Side-chain substitutions in an antibody Fv designed against ferredoxin:thioredoxin reductase

The target is ferredoxin:thioredoxin reductase, whose residues carry no prefix here: MDAQELYEQLKKIQEARGYRFNADMSLTMPLMRSLLANRERYGYMACPCRLASGTFDSDRDIICPCEYRDADLDEFGSCFCGLYVTDEWNKNPELRTTVPERRPPEKLLAALGKK

The starting Fv has heavy (H:) and light (L:) chains, each numbered sequentially: VH: EVQLVQSGAEVKKPGESLKISCKGSGYDFTDYSIGWVRQMPGKGLEWMGIIGPFYEYLRYSPSFQGQVTISADKSITTAYLQWSSLKASDTAMYYCARADEETLYFDFDLWGQGTLVTVSS VL: DIVMTQTPLSSPVTLGQPASISCRSSQSLEYSDGLYLLSWLQQRPGQPPRLLIYEASKRASGVPDRFSGSGAGTDFTLKISRVEAEDVGVYYCMQQVSEPYTFGGGTKVEIK

Folding the sequences together gives this model.
Amino acid sequence: MDAQELYEQLKKIQEARGYRFNADMSLTMPLMRSLLANRERYGYMACPCRLASGTFDSDRDIICPCEYRDADLDEFGSCFCGLYVTDEWNKNPELRTTVPERRPPEKLLAALGKK
Amino acid sequence: EVQLVQSGAEVKKPGESLKISCKGSGYDFTDYSIGWVRQMPGKGLEWMGIIGPFYEYLRYSPSFQGQVTISADKSITTAYLQWSSLKASDTAMYYCARADEETLYFDFDLWGQGTLVTVSS
Amino acid sequence: DIVMTQTPLSSPVTLGQPASISCRSSQSLEYSDGLYLLSWLQQRPGQPPRLLIYEASKRASGVPDRFSGSGAGTDFTLKISRVEAEDVGVYYCMQQVSEPYTFGGGTKVEIK
């Protein structure tokens, strides 16, 4: 499966659920490739914009689409990595702000391999 | 009606193969993962593994890794559990159950009726 | 593996009286933000399991309010405020925080 095929599959499912992808294909396609690379590496599509621990239970919250997507869409119009956005966000460059990390600090520390 | 309907009871001999099914209906099959749970006669519950048709993940309990194969066919909204070579110790009731994929918490909110598998020489 | 220990093994109860079932885990079941991935299941005689409680304290759809869950960390309780005849069966706790996801050994509730 290549990035275009993944995009078409996800688009069919996610748009039916009311979500929209970033219309900028120069961002969206590299993110699709990164999701595929993570699936190859870990066996699941961990968020490409975060450091994955490499274990399913520790990464559960950041398997794309992540647990933080809805809150970030509601508050900022975009998820953390910019893959999912609102229609307003796609149409309005003035709404495009940096999305801060919503992942709790303890999960971030676990992903860094704190031993 | 929202339901999981499993294939019927099976009586098998050791060494035979078996594939049992769990068909979801009345809901969007891709919104839910399907887990498999074993209940040996007179015993409690054991999680065997789970398949997520939307996230395309497949996880096994270490006790069942290599012992069974979990699969799904989204086109007919059906999950499967299969053995290549049954043992007498595989005699048990097997349940499928679904969990909402929005959270990946695996709260199994709907269960199939169970498939009794009896393996005896 | 997280070991789930249920007590009692059997709970004979007079109709209309309360029942209380304990579940203890070998590790904290906290997933995040005080959220505990602990479920309670009911298995009536000859039936599949049924979800009663998820996230330690949330009732599943269609579950009567006489069922309540509580607890945190490693200690959890299922309470039935007034036992009815249809509540006969085996109750299991289940943790979903760490693979393999594990169940308690079960508690049989029966009418005496």

All structures and binding outcomes described here are predicted by computation, and none comes from a laboratory measurement.

1. The first step changes H:Glu101 to Asp in CDR-H3 and L:Ser98 to Lys in CDR-L3, and the result is predicted to bind about as tightly as the starting design. Neither acid at H:101 makes a lasting contact with the target. L:Ser98 only grazes Asp57, and lysine does no more, forming no salt bridge despite its complementary charge. The starting design remains the reference, the best design so far and the one on which the next step is made.

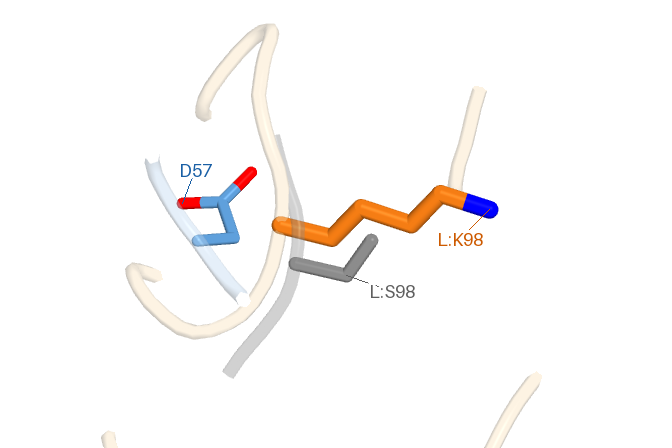
L:Ser98 to Lys beside Asp57, with the old side chain in gray, the new one in orange and the target residue in blue. Throughout, dashed lines are the polar contacts of just the one model drawn; the text goes by what most predictions agree on, which may be fewer bonds.

2. With H:Leu104 to Pro and H:Tyr105 to Arg, both in CDR-H3, the Fv is predicted to bind more weakly. In the reference, H:Leu104 lies against Arg60 and Ile63 and hydrogen-bonds to Arg60 through its backbone, while H:Tyr105 just reaches Glu67. The variant cannot be placed reliably on the target, so its contacts are unknown. Proline restricts the backbone and may distort the loop, but this step cannot separate the two substitutions. The pair is discarded.

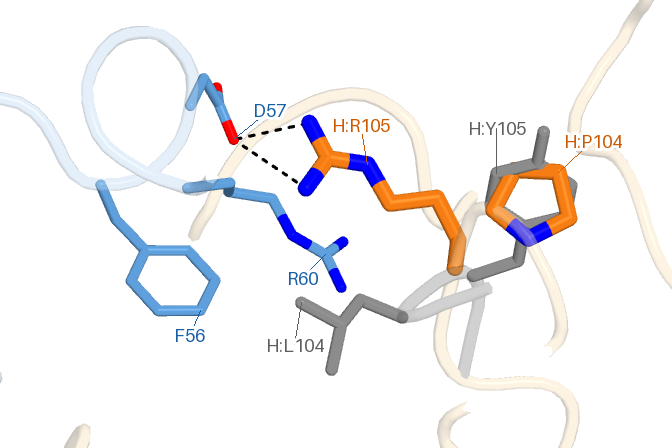
H:Leu104 to Pro and H:Tyr105 to Arg, with the old binder laid onto the new pose and Phe56, Asp57 and Arg60 drawn.

3. Made alone, H:Tyr105 to Arg is predicted to tighten binding. The arginine brushes Glu67, as the tyrosine does, and also Arg60, while the backbone of L:Val97 gains a hydrogen bond to Arg60. A positive charge near Glu67 may help, although such marginal contacts offer only a partial explanation. The result also points to proline as the likely liability in step 2. This variant becomes the reference.

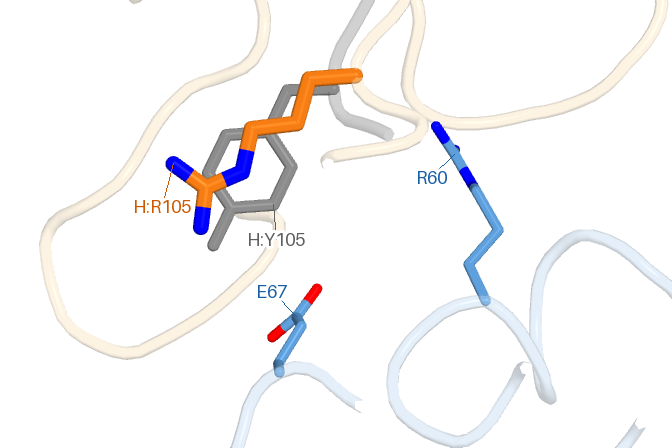
H:Tyr105 to Arg, shown with Arg60 and Glu67 of the target.

4. Changing L:Tyr31 to Met in CDR-L1 gives a design that is predicted to bind more weakly. The tyrosine rests against Arg60 and Glu67, hydrogen-bonds to Glu67, and has a backbone hydrogen bond to Lys107. Methionine retains only a glancing contact with Arg60, and the bond from L:Val97 to Arg60 is lost too. A flexible thioether presumably cannot replace a flat ring bearing a hydroxyl on this charged surface, and the tyrosine stays.

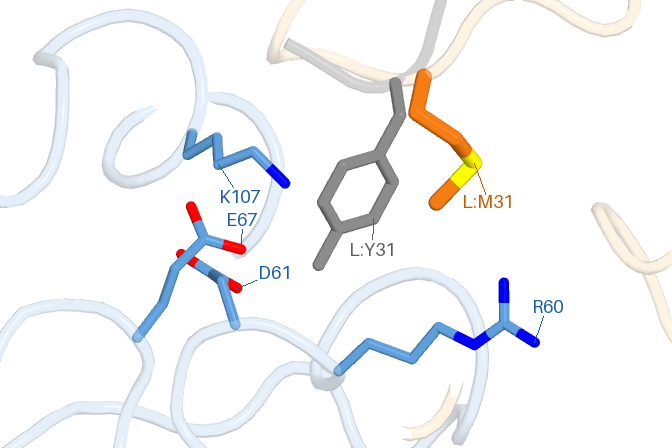
L:Tyr31 to Met, with the target's Arg60, Asp61, Glu67 and Lys107.

5. This step combines H:Phe54 to Leu in CDR-H2 with H:Glu102 to Asp in CDR-H3, and the Fv is predicted to bind more tightly. Phenylalanine contacts Gln9, Leu10 and Ile13 on a target helix, whereas the smaller leucine sits against Ile13 and the loop residue Pro65. H:Glu102 forms salt bridges with Arg17 and Arg69, hydrogen-bonds to Gln14 and touches Pro65, but the shorter aspartate holds no steady contact. Elsewhere, H:Thr30 meets Ile13, and H:Tyr55 leaves Pro65 for Met1 and Leu6. The salt bridge from H:Glu56 to Arg39 and the hydrogen bond from L:Tyr31 to Glu67 disappear. A better nonpolar fit along the helix may outweigh these polar losses, though neither substitution can be credited alone. Both are carried forward.

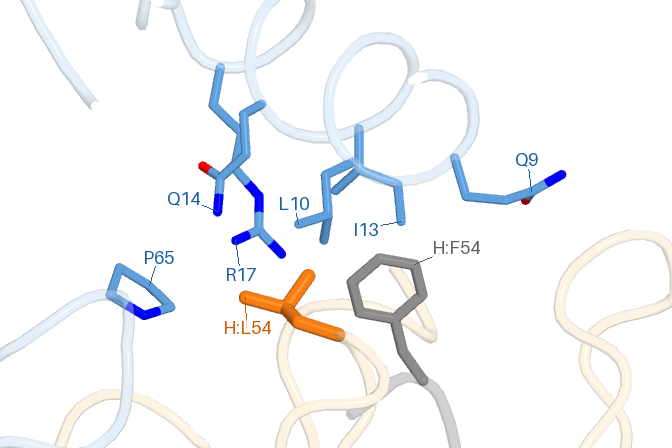
H:Phe54 to Leu among target residues Gln9, Leu10, Ile13, Gln14, Arg17 and Pro65.

6. H:Glu101 to Asp, now on its own, yields tighter predicted binding. Neither residue engages the target steadily, so the contacts do not explain the gain, although a shorter acid might influence the shape of CDR-H3. The same substitution brings no benefit in step 1, where both the background and the accompanying light-chain change make the comparison different. H:Asp101 joins the reference.

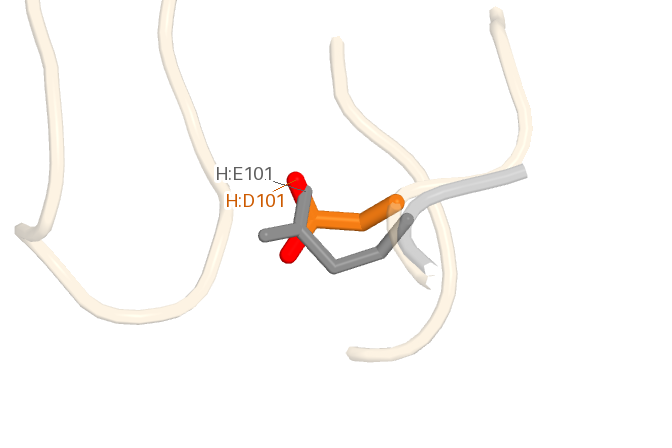
H:Glu101 to Asp, with no target residue near enough to be drawn.

7. When H:Thr30 to Leu in CDR-H1 is paired with H:Phe106 to Tyr in CDR-H3, the design is predicted to bind far more weakly. Leucine keeps threonine's contact with Ile13 but loses its side-chain and backbone hydrogen bonds to Arg17. Tyrosine keeps phenylalanine's contact with Phe56 but not that with Arg60. H:Leu54 also parts from Pro65, and H:Tyr55 from Met1 and Leu6, although L:Val97 gains a backbone hydrogen bond to Arg60. Extra bulk beside the helix, an added hydroxyl near Phe56, or both could be responsible. Neither substitution is kept.

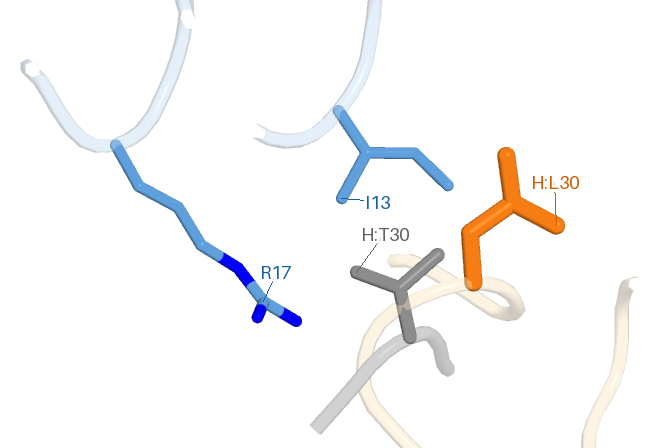
H:Thr30 to Leu, drawn with Ile13 and Arg17 of the target.

8. Predicted binding weakens on changing H:Leu104 to His. Histidine preserves leucine's backbone hydrogen bond and packing with Arg60, and it adds a hydrogen bond to the Arg60 backbone and a contact with Ile63. The contacts therefore do not account for the loss. One possibility is that burying a polar imidazole costs more in lost hydration than the new bond returns. Leucine is retained.

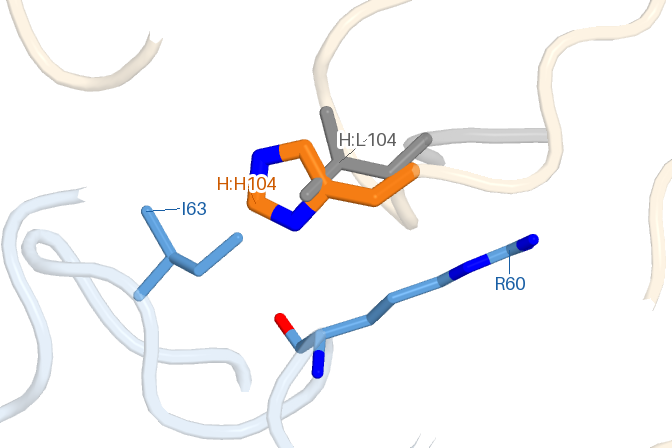
H:Leu104 to His next to the target's Arg60 and Ile63.

9. L:Ser98 to Arg leaves predicted binding essentially unchanged. Serine lies at the edge of contact with Asp57, and arginine merely skims both Asp57 and Arg60. No salt bridge forms, which suggests that a nearby opposite charge is not enough at this peripheral position. The reference stands.

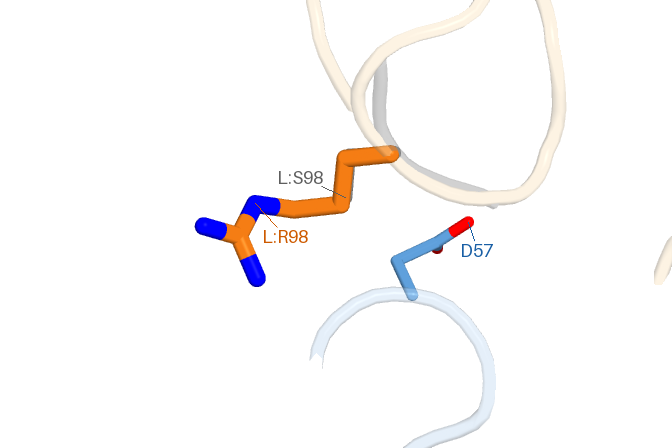
L:Ser98 to Arg, shown with Asp57 of the target.

10. The variant carrying H:Tyr55 to Val in CDR-H2 is predicted to bind more weakly. Tyrosine spreads across Met1, Leu6 and Gln9 and hydrogen-bonds to Gln9. Valine keeps only the backbone hydrogen bond to Arg39, and neighbouring H:Leu54 loses Pro65. The short, branched side chain apparently cannot reach the target's N-terminal surface, so hydrophobic character alone seems insufficient here. The substitution is dropped.

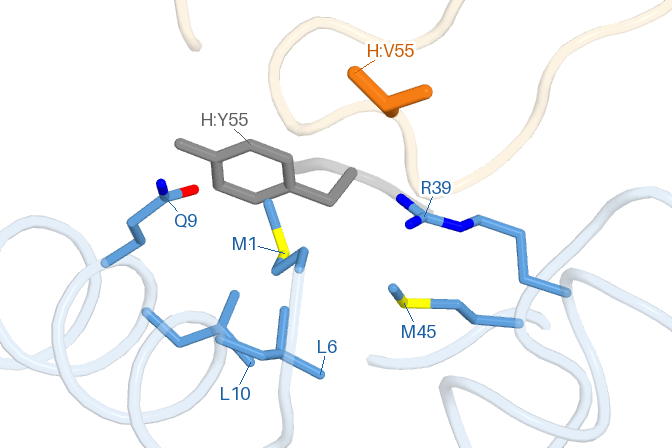
H:Tyr55 to Val, with target residues Met1, Leu6, Gln9, Leu10, Arg39 and Met45.

11. Tested singly, L:Ser98 to Lys is predicted to bind about as well as the reference. Lysine, like serine, makes only faint contact with Asp57. Together with steps 1 and 9, this suggests that the position tolerates a long cationic side chain without profiting from it. Serine remains in place.

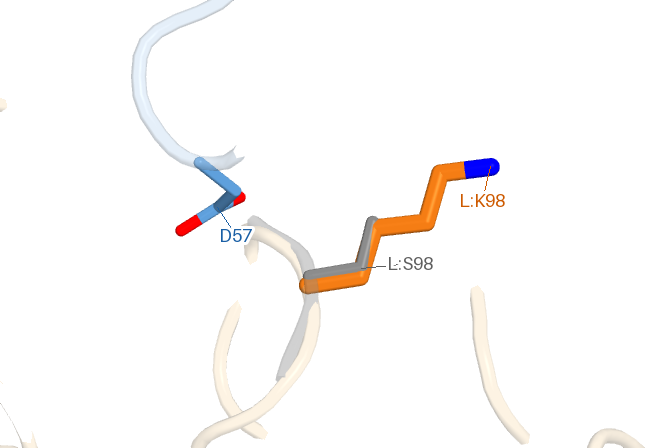
L:Ser98 to Lys near the target's Asp57.

12. Changing H:Asp31 to Ala in CDR-H1 makes no appreciable difference to predicted binding. The salt bridge with Arg17 gives way to a nonpolar contact with Ile13, and the Fv shifts on the target. H:Thr30 loses Ile13 and its hydrogen bonds to Arg17, while H:Leu54 gains Gln9 and H:Tyr55 gains Leu10 and Pro65. The new packing may offset the lost polar bonds, which implies that losing hold of Arg17 is unlikely to explain step 7 by itself. The reference keeps its aspartate.

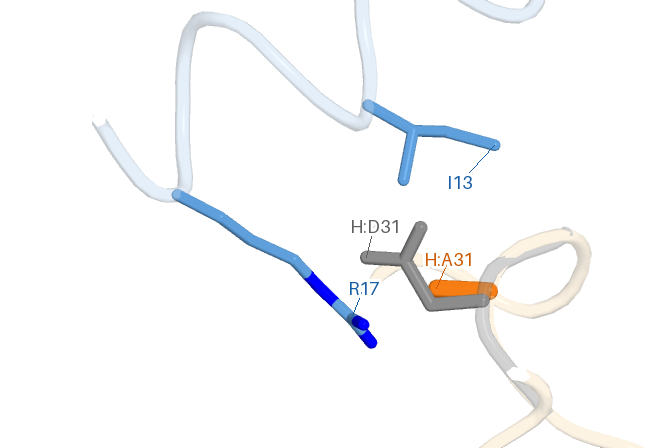
H:Asp31 to Ala with Ile13 and Arg17, the old binder being superimposed on the new pose.

13. Together, H:Thr30 to Leu and H:Leu104 to His give much weaker predicted binding. H:Leu30 again touches Ile13 without threonine's bonds to Arg17. H:His104 keeps the backbone hydrogen bond to Arg60 and adds one to that residue's backbone, but leans on Ile63 instead of Arg60. As the pose moves, H:Asp31 settles against Arg17, H:Leu54 exchanges Pro65 for Gln9 and a backbone bond to Arg39, and H:Tyr55 leaves Met1 and Leu6. Because histidine alone costs less in step 8, H:Leu30 probably adds to the penalty, perhaps by displacing CDR-H2, which loses the same contacts in step 7. The pair is rejected.

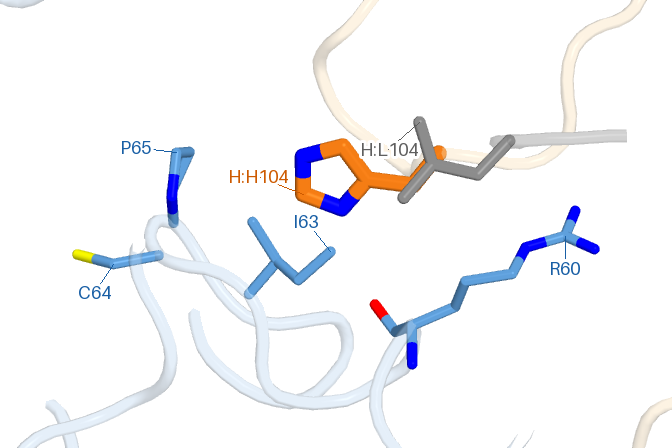
H:Leu104 to His, with Arg60, Ile63, Cys64 and Pro65 of the target.

14. After the substitution of H:Tyr57 to Ser in CDR-H2, the Fv is predicted to bind far more weakly. The tyrosine ring nestles against Tyr44, Phe56 and Ile63, whereas the serine variant yields no dependable model of the complex. Its contacts cannot be read, but a small polar side chain would plausibly leave this aromatic and aliphatic patch uncovered. The tyrosine is kept.

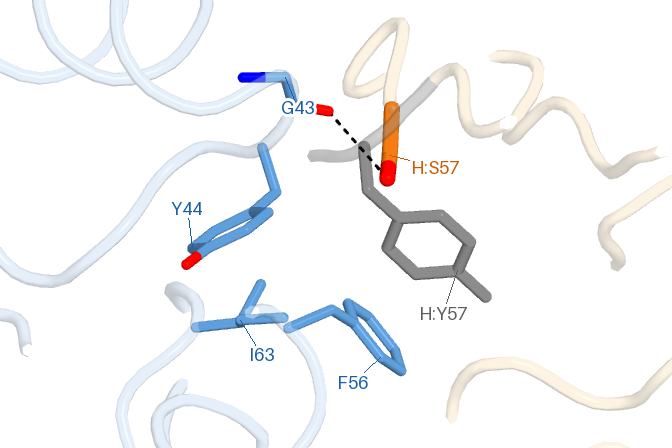
H:Tyr57 to Ser, drawn with target residues Gly43, Tyr44, Phe56 and Ile63.

The best design overall is the reference established in step 6, which carries H:Phe54 to Leu, H:Glu101 to Asp, H:Glu102 to Asp and H:Tyr105 to Arg. It is predicted to bind far more tightly than the starting Fv, and its interface is modelled with confidence.

Its sequence is: VH: EVQLVQSGAEVKKPGESLKISCKGSGYDFTDYSIGWVRQMPGKGLEWMGIIGPLYEYLRYSPSFQGQVTISADKSITTAYLQWSSLKASDTAMYYCARADDDTLRFDFDLWGQGTLVTVSS VL: DIVMTQTPLSSPVTLGQPASISCRSSQSLEYSDGLYLLSWLQQRPGQPPRLLIYEASKRASGVPDRFSGSGAGTDFTLKISRVEAEDVGVYYCMQQVSEPYTFGGGTKVEIK

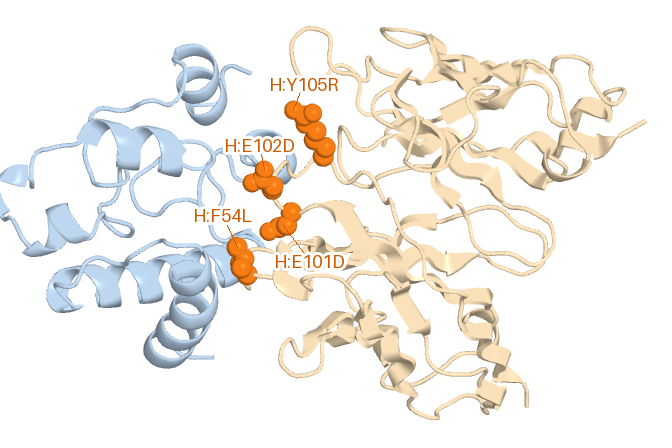
The whole final complex, with the target in pale blue, the binder in pale orange and the side chains that differ from the start as orange spheres.

Against this target, the predictions favor large aromatic side chains at H:57, covering Tyr44, Phe56 and Ile63, at H:55, reaching Met1, Leu6 and Gln9, and at L:31, beside Arg60. They prefer the nonpolar leucine at H:104, also against Arg60. In the model, H:Arg59, H:Phe106, L:Gln96, L:Glu99 and L:Tyr101 complete the surface around Phe56, Asp57 and Arg60, while the backbones of H:Glu56 and H:Leu58 pair with those of Met45 and Gly43, although none of these positions is tested alone. Arginine at H:105 and aspartate at H:101 are favored despite little or no direct contact, as is the combination of H:Leu54 and H:Asp102.

The predictions are indifferent to a positive charge at L:98 and to alanine at H:31. They disfavor small residues in place of the CDR-H2 tyrosines, methionine at L:31, and histidine or probably proline at H:104. The small, polar threonine appears preferable to leucine at H:30, and phenylalanine remains the safer choice at H:106, where tyrosine appears only in a pair predicted to bind far more weakly.